An aspartate on one strand of the target, a multiubiquitin domain-containing protein from the Burkholderia cepacia complex, faced a cluster of side chains from the starting binder, a 116-residue nanobody. All structures and binding effects described here were predicted from computer models, not measured.

Target sequence: MNQTGTEAAETLRPEQHKVYVNTEEKIVEGKFLAFQEVVKLAFPDGPFGDRIVYSVLYHYEHETQEYTLDKGQKVEVRNGMVFDVDNADRS

Starting nanobody: EVQLVESGGGLVQAGGSLGLSCSASGLTVSTSYMGWYRQAPGKQREFVARITLNGRIRYADTVKGRFTISRDNAKNTVYLQMNSLKPEDTAVYYCSSLTLTRTDYWGQGTLVTVSS

The two are predicted to dock like this:
Amino acid sequence: MNQTGTEAAETLRPEQHKVYVNTEEKIVEGKFLAFQEVVKLAFPDGPFGDRIVYSVLYHYEHETQEYTLDKGQKVEVRNGMVFDVDNADRS
Amino acid sequence: EVQLVESGGGLVQAGGSLGLSCSASGLTVSTSYMGWYRQAPGKQREFVARITLNGRIRYADTVKGRFTISRDNAKNTVYLQMNSLKPEDTAVYYCSSLTLTRTDYWGQGTLVTVSS
């Protein structure tokens, strides 16, 4: 019996977590994600600047409640978390 | 001054449909998280649906497949189409916004009554 093996048998190490950022799967390390880290996962090239505001919504797998992650804060990571990151020019 | 004004509520028979609208003024829906919540008598307000700035949509499991949130940025309006209504959908429905500066705004609500 051959494993034709496209099963994602990738075993996460204890500090690795699978999350989704703007629908893209990401593997992150550590117990927490800071606001700026999530922003960079979504928008690695910006735009950045004094007039650009980023916003982060998140929810946990299998939960209806949505939360905001604020600038200067961090959130405990769990497998299956979903982040929605948006920006706008604050004119 | 920000105002969110809901309309379209009413009495409808189970299995029927009803469309809600939320007209916004004093904020731009395309730069806010827009959503719908509901509150039945004696219960906590619960999430129904929301749409992000970039159009990503989420529904509560209890309404998924029956309700559709949408928006018209040119009219600065958000909609909730409710199909296959059940008596347990009876509630006051509130339009909400969360701006990028973290201010929550709420409408005064519109009553939806679903009779059996």

Residues are numbered sequentially along each chain, not by an antibody scheme. The aspartate was target D86, and it lay near target D84, E66 and D70 on an acidic surface. Each variant carried swaps in the binder and was compared with the parent, the best design up to that point.

Introduced into the binder, Y33F and R50L lowered the predicted affinity. Y33 in CDR1 had hydrogen-bonded to target S55 and D86 and rested against L57, while R50 in CDR2 had formed salt bridges with target E66 and D84. The variant could not be placed reliably. Losing the hydroxyl, the charge or both may have left these polar groups without partners.

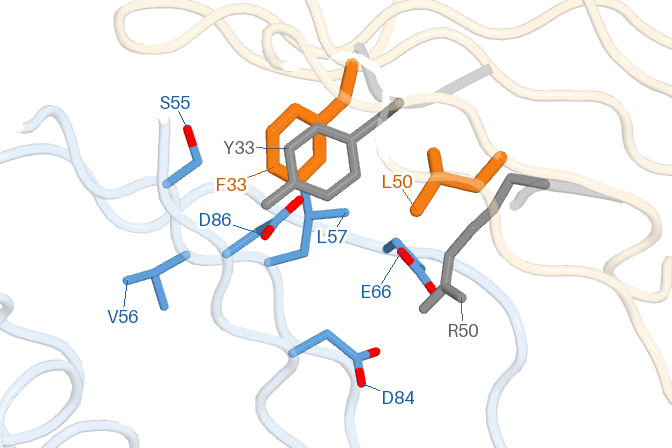
Y33F and R50L near target S55, E66, D84 and D86, with old side chains gray, new ones orange and target residues blue. Only one of the repeated predictions is pictured each time, with dashes for its possible hydrogen bonds; only those that persist from model to model count as bonds in the text.

For T52I with T101D, predicted binding deteriorated. T52 in CDR2 had lain against target D84, whereas T101 in CDR3 had no consistent partner. No dependable model of the complex emerged. Isoleucine removed a hydroxyl beside a carboxylate, and aspartate added negative charge near an acidic surface, so either could have been responsible.

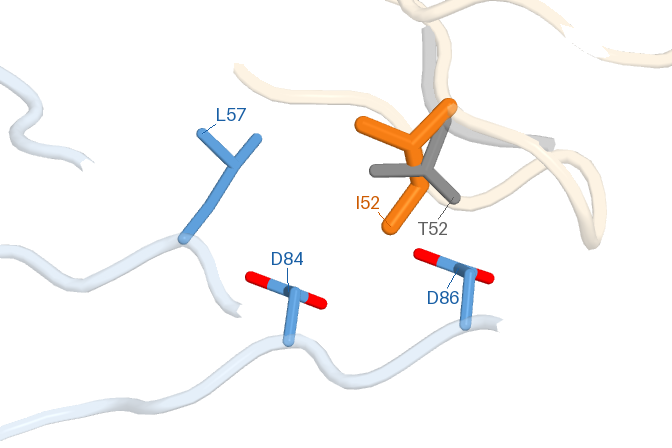
T52I, overlaid on the parent's pose, near target L57, D84 and D86.

Once N54L and R102S were introduced, the nanobody was predicted to be a weaker binder. N54 in CDR2 had hydrogen-bonded to target D86 through both backbone and side chain. R102 in CDR3 had touched target T68 and paired with D70, an ionic contact that a short, neutral serine cannot make. The variant's position was uncertain, and the two effects could not be separated.

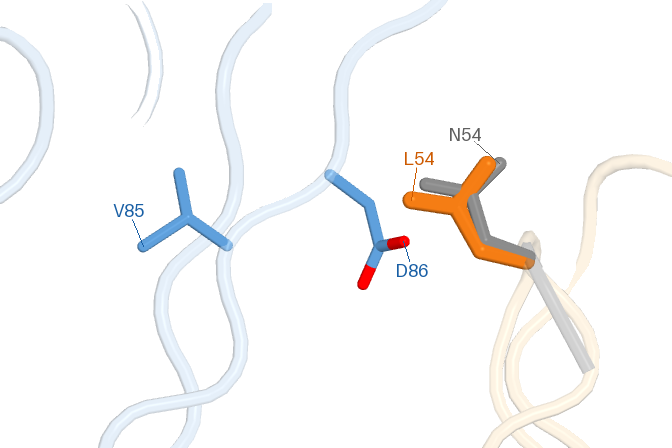
N54L, overlaid on the parent's pose, near target V85 and D86.

With L98I and L100Y, predicted engagement with the target remained about steady. Both positions were in CDR3, where L98 had only grazed target L57 and T68, and L100 had leaned on A88. Such peripheral contacts may tolerate change, although the variant's binding mode was unresolved. The parent was retained.

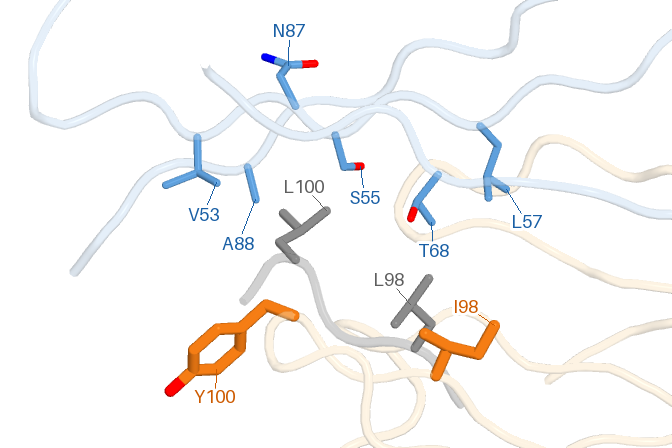
L98I and L100Y near target V53, L57, T68 and A88.

The variant carrying T31Y and L53K showed a loss in predicted binding relative to the parent. T31 in CDR1 had made no lasting contact, and L53 in CDR2 had sat against target D86. Lysine might seem a natural partner for that aspartate, but no reliable complex was obtained to show such a pairing. The contacts did not explain the loss.

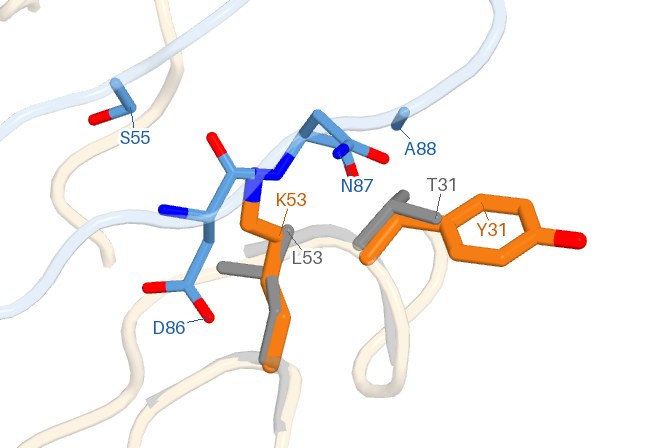
T31Y and L53K, overlaid on the parent's pose, near target S55, D86 and A88.

With Y33H and N54L, the nanobody was predicted to bind far more readily, and this variant became the parent. H33 kept a hydrogen bond to target S55 and the contact with L57, but gave up the tyrosine's bonds to D86 and the S55 backbone. L54 retained the backbone hydrogen bond to target D86 and laid its side chain against that residue. Binder T52 and the backbone of L53 now also hydrogen-bonded to D86. In exchange, T52 left target D84, binder R56 lost its salt bridge there, and binder R58 no longer pressed against target E66.

The smaller ring may have let CDR2 settle more closely around the aspartate, though neither swap was tested alone. The result also suggested that the earlier loss with N54L owed more to R102S, or that leucine needed histidine at position 33.

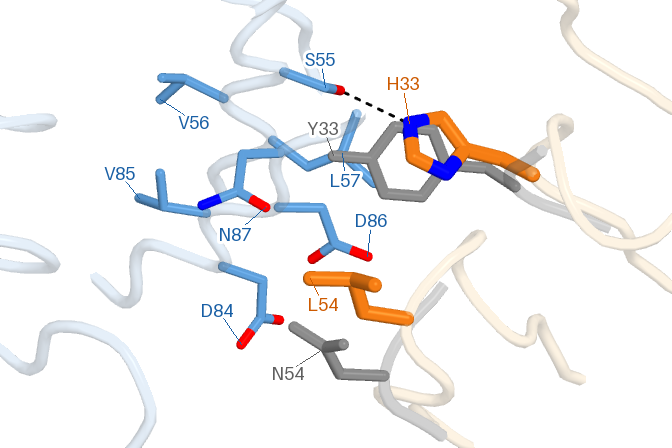
Y33H and N54L near target S55, L57 and D86.

Introducing R58Q and R102Y severely compromised the predicted affinity. R58 in CDR2 had lain along target H59 and T64, hydrogen-bonded to the backbone of E63 and T64, and formed a salt bridge with E66. R102 had paired with target D70. The variant had no well-defined placement, plausibly because neither glutamine nor tyrosine could complement those negative charges.

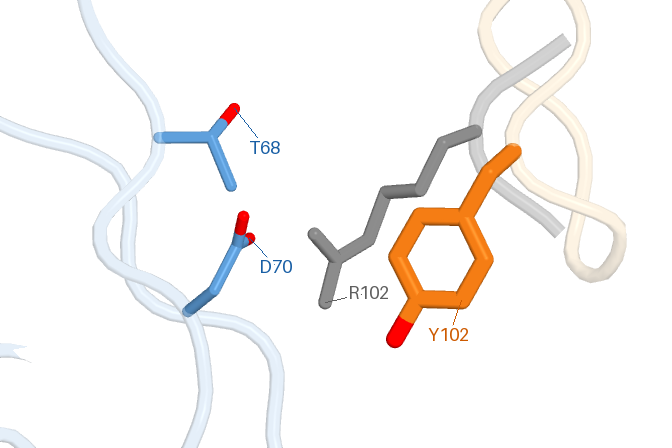
R102Y, overlaid on the parent's pose, near target T68 and D70.

For R56S with L100F, predicted binding deteriorated sharply. R56 in CDR2 had stretched across target N22 and D84, bonding to the V85 backbone and pairing with D86, while L100 had merely brushed target V53. The new contacts could not be established. Serine lacks both the reach and the charge of arginine, which made R56S the likelier cause.

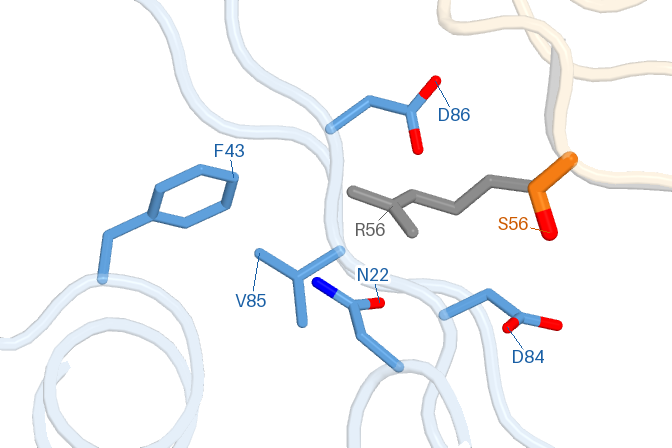
R56S, overlaid on the parent's pose, near target N22, D84, V85 and D86.

Once L53I and T101S were introduced, the nanobody was predicted to be a much tighter binder, and it replaced the parent. I53 still rested on target D86 but lost the backbone hydrogen bond, and S101, like the threonine, had no regular partner. The gains lay elsewhere: binder T31 reached target A88, H33 came against D86, and R56 recovered its salt bridge with D84. Isoleucine branches closer to the backbone than leucine and may have adjusted the seating of CDR2, but an indirect contribution from S101 could not be excluded.

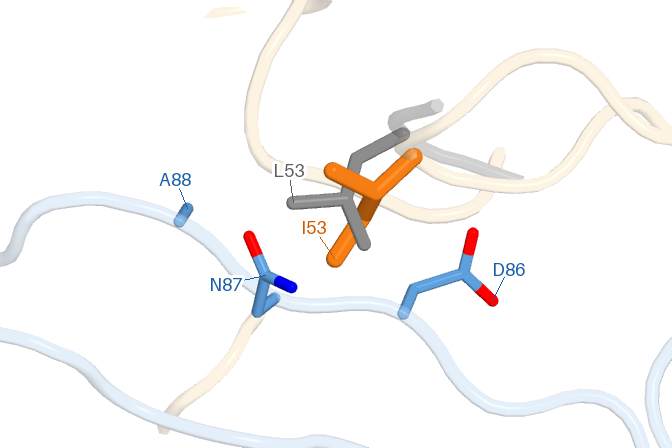
L53I near target D86, N87 and A88.

With T52K and R56D, predicted engagement faded markedly. T52 had donated a hydrogen bond to target D86, and R56 had paired with both D84 and D86. No trustworthy arrangement was found. An aspartate at position 56 would be expected to repel these carboxylates, and a lysine at 52, whether too long or poorly aimed, apparently did not compensate.

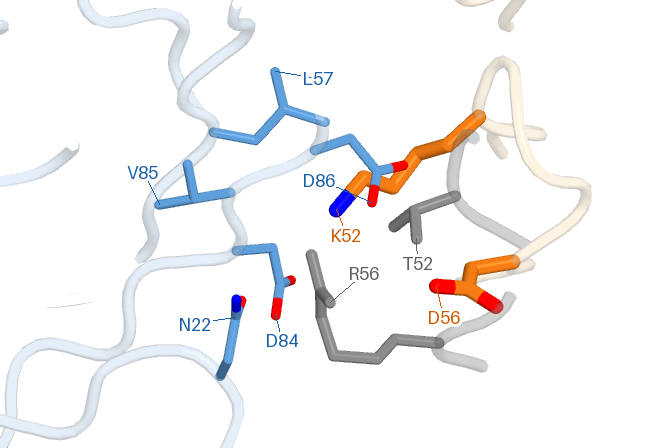
T52K and R56D near target N22, D84 and D86.

The variant carrying T52S and R102K showed a large loss in predicted binding relative to the parent. Both swaps were conservative: S52 kept the hydrogen bond to target D86, and K102 kept the salt bridge with D70, although it no longer touched T68. Elsewhere, binder R56 lost its salt bridge with target D84, and R58 lost its close fit against E66. Small changes in shape may therefore have disturbed the other arginines, even with the local polar bonds intact.

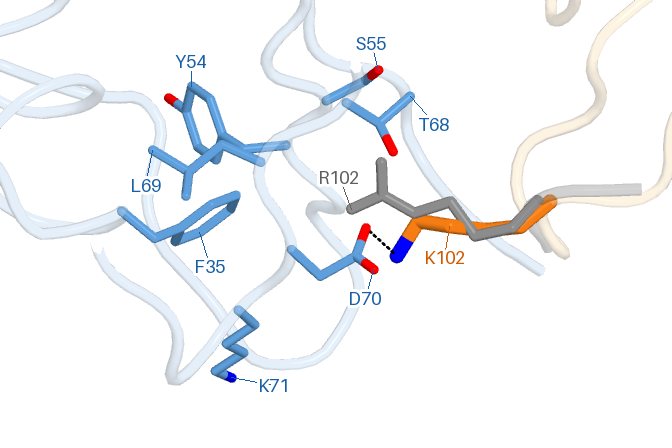
R102K near target T68 and D70.

With I53Y and R56S, the nanobody was predicted to bind far less readily. I53 had lain against target D86, and R56 had linked target N22, D84, V85 and D86. The variant's orientation could not be determined. This second setback involving R56S pointed again to the arginine, although a bulky tyrosine could also have crowded the loop.

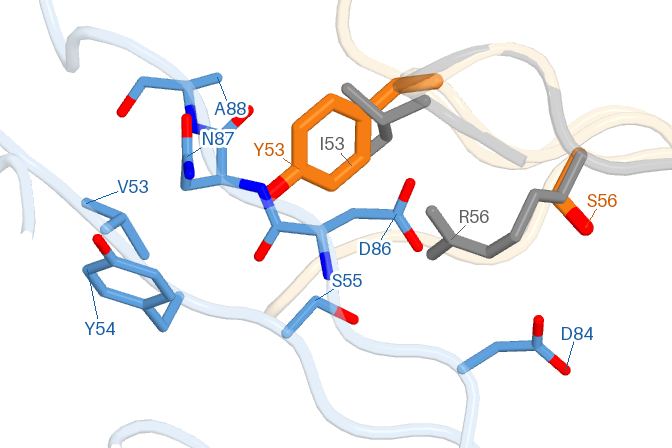
I53Y and R56S, overlaid on the parent's pose, near target D84, D86 and A88.

Introduced together, R58Q and L100W greatly reduced the predicted affinity. R58 had engaged the target from H59 to E66, and L100 had rested on target V53. The complex was too uncertain to interpret. R58Q had now accompanied large losses alongside different swaps, consistent with a need for a long, charged side chain there, though tryptophan may have added its own cost.

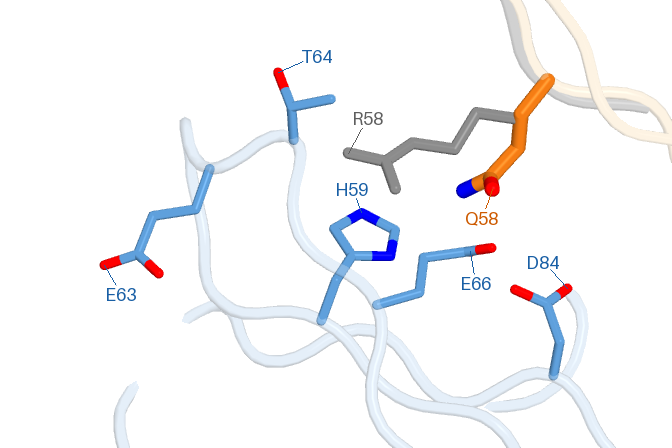
R58Q, overlaid on the parent's pose, near target H59, E63, T64 and E66.

For H33I with R56I, predicted binding deteriorated steeply. H33 had hydrogen-bonded to target S55 while touching L57 and D86, and R56 had supplied a positive charge between target D84 and D86. Modelling gave no convincing complex. An isoleucine side chain can form neither hydrogen bonds nor salt bridges, so it was probably a poor match at one or both positions.

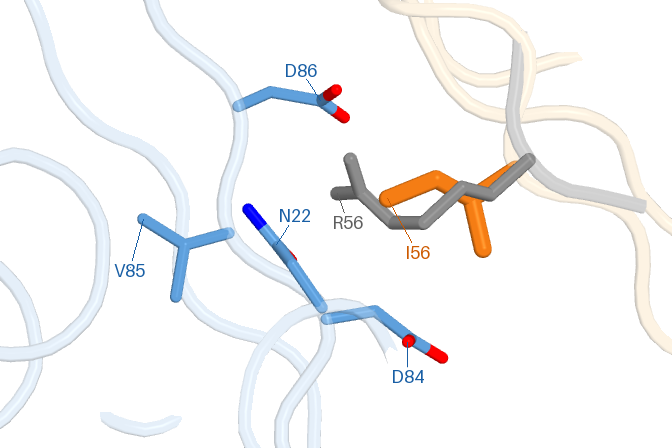
R56I near target N22, D84, V85 and D86.

Once L54H and G55H were introduced, the nanobody was predicted to be a much weaker binder. H54 preserved the leucine's backbone bond and contact with target D86 and even added a side-chain hydrogen bond. H55 had no stable partner, whereas the glycine had skimmed D86. Binder T31 came away from target A88, and R58 lay less closely on E66. Glycine permits backbone angles that other residues resist, so its replacement may have strained the CDR2 turn. The extra hydrogen bond did not rescue the variant.

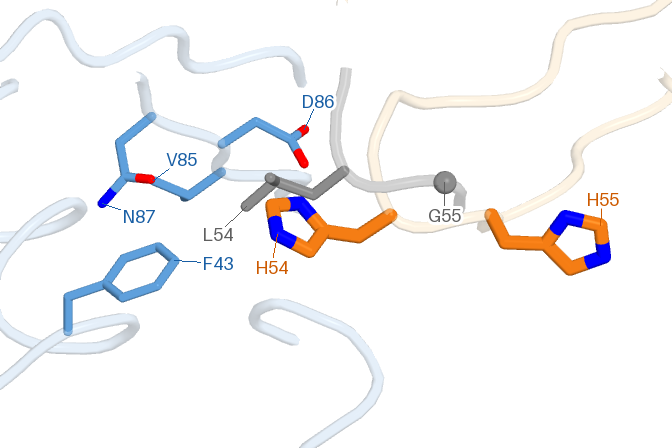
L54H and G55H near target F43, V85, D86 and N87.

With H33Y and L54F, predicted engagement fell away substantially. H33 had contacted target S55, L57 and D86, and L54 had held D86 through its backbone and side chain. The variant could not be positioned with confidence. Tyrosine had fitted in the starting design, but two enlarged side chains may have been too much for the rearranged contacts around the aspartate.

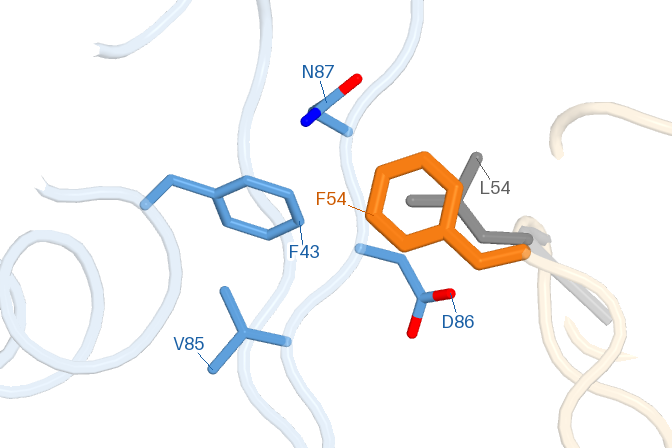
L54F, overlaid on the parent's pose, near target F43, V85 and D86.

The variant carrying L98Q and R102K showed approximate parity with the parent in predicted binding and was not carried forward. Q98 grazed target L57 and T68 as the leucine had, K102 kept both the T68 contact and the D70 salt bridge, and binder L100 gained a contact with target A88. Lysine could thus serve at position 102, which suggested that T52S, alone or in combination, lay behind the earlier loss with R102K.

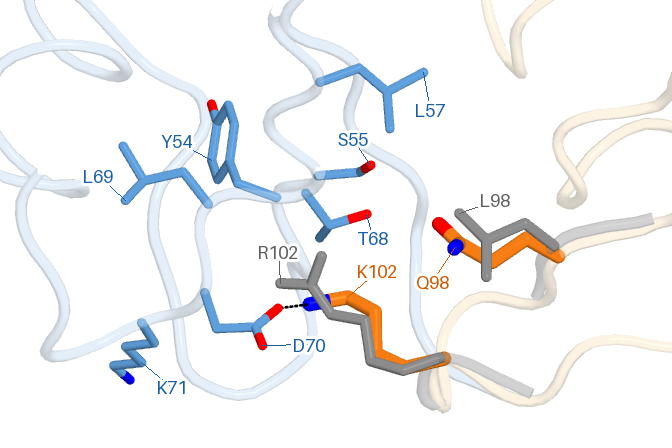
L98Q and R102K near target L57, T68 and D70.

The best design overall carried Y33H, L53I, N54L and T101S. It was predicted to bind far better than the starting nanobody, and its interface was modelled with confidence.

Final nanobody: EVQLVESGGGLVQAGGSLGLSCSASGLTVSTSHMGWYRQAPGKQREFVARITILGRIRYADTVKGRFTISRDNAKNTVYLQMNSLKPEDTAVYYCSSLTLSRTDYWGQGTLVTVSS

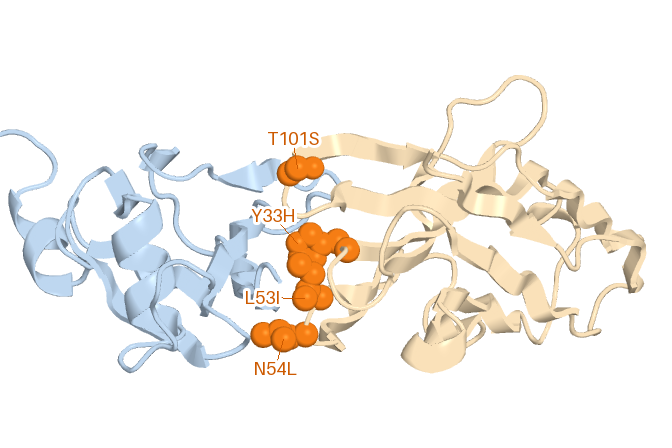
The final complex, with the target pale blue, the binder pale orange and the side chains that differ from the start shown as orange spheres.

The predictions favored a binder that enclosed target D86 and met the surrounding acids with positive charge. Around D86, the preferred binder residues were histidine at 33, which also bonded to target S55, threonine at 52 as a hydrogen-bond donor, and isoleucine and leucine at 53 and 54, followed by glycine at 55. Binder arginines carried the ionic contacts: R50 with target E66 and D84, R56 with D84 and D86, and R58 with E66 and the neighboring loop backbone. Position 102 favored arginine or lysine opposite target D70, while position 98 appeared permissive.

Because every swap was tested in a pair, these preferences remained inferences. The predictions argued against neutralizing or reversing the positive charges, replacing T52 even with serine, and putting aromatic rings at positions 53 to 55. They favored modest changes of shape around the aspartate that left the surrounding salt bridges in place.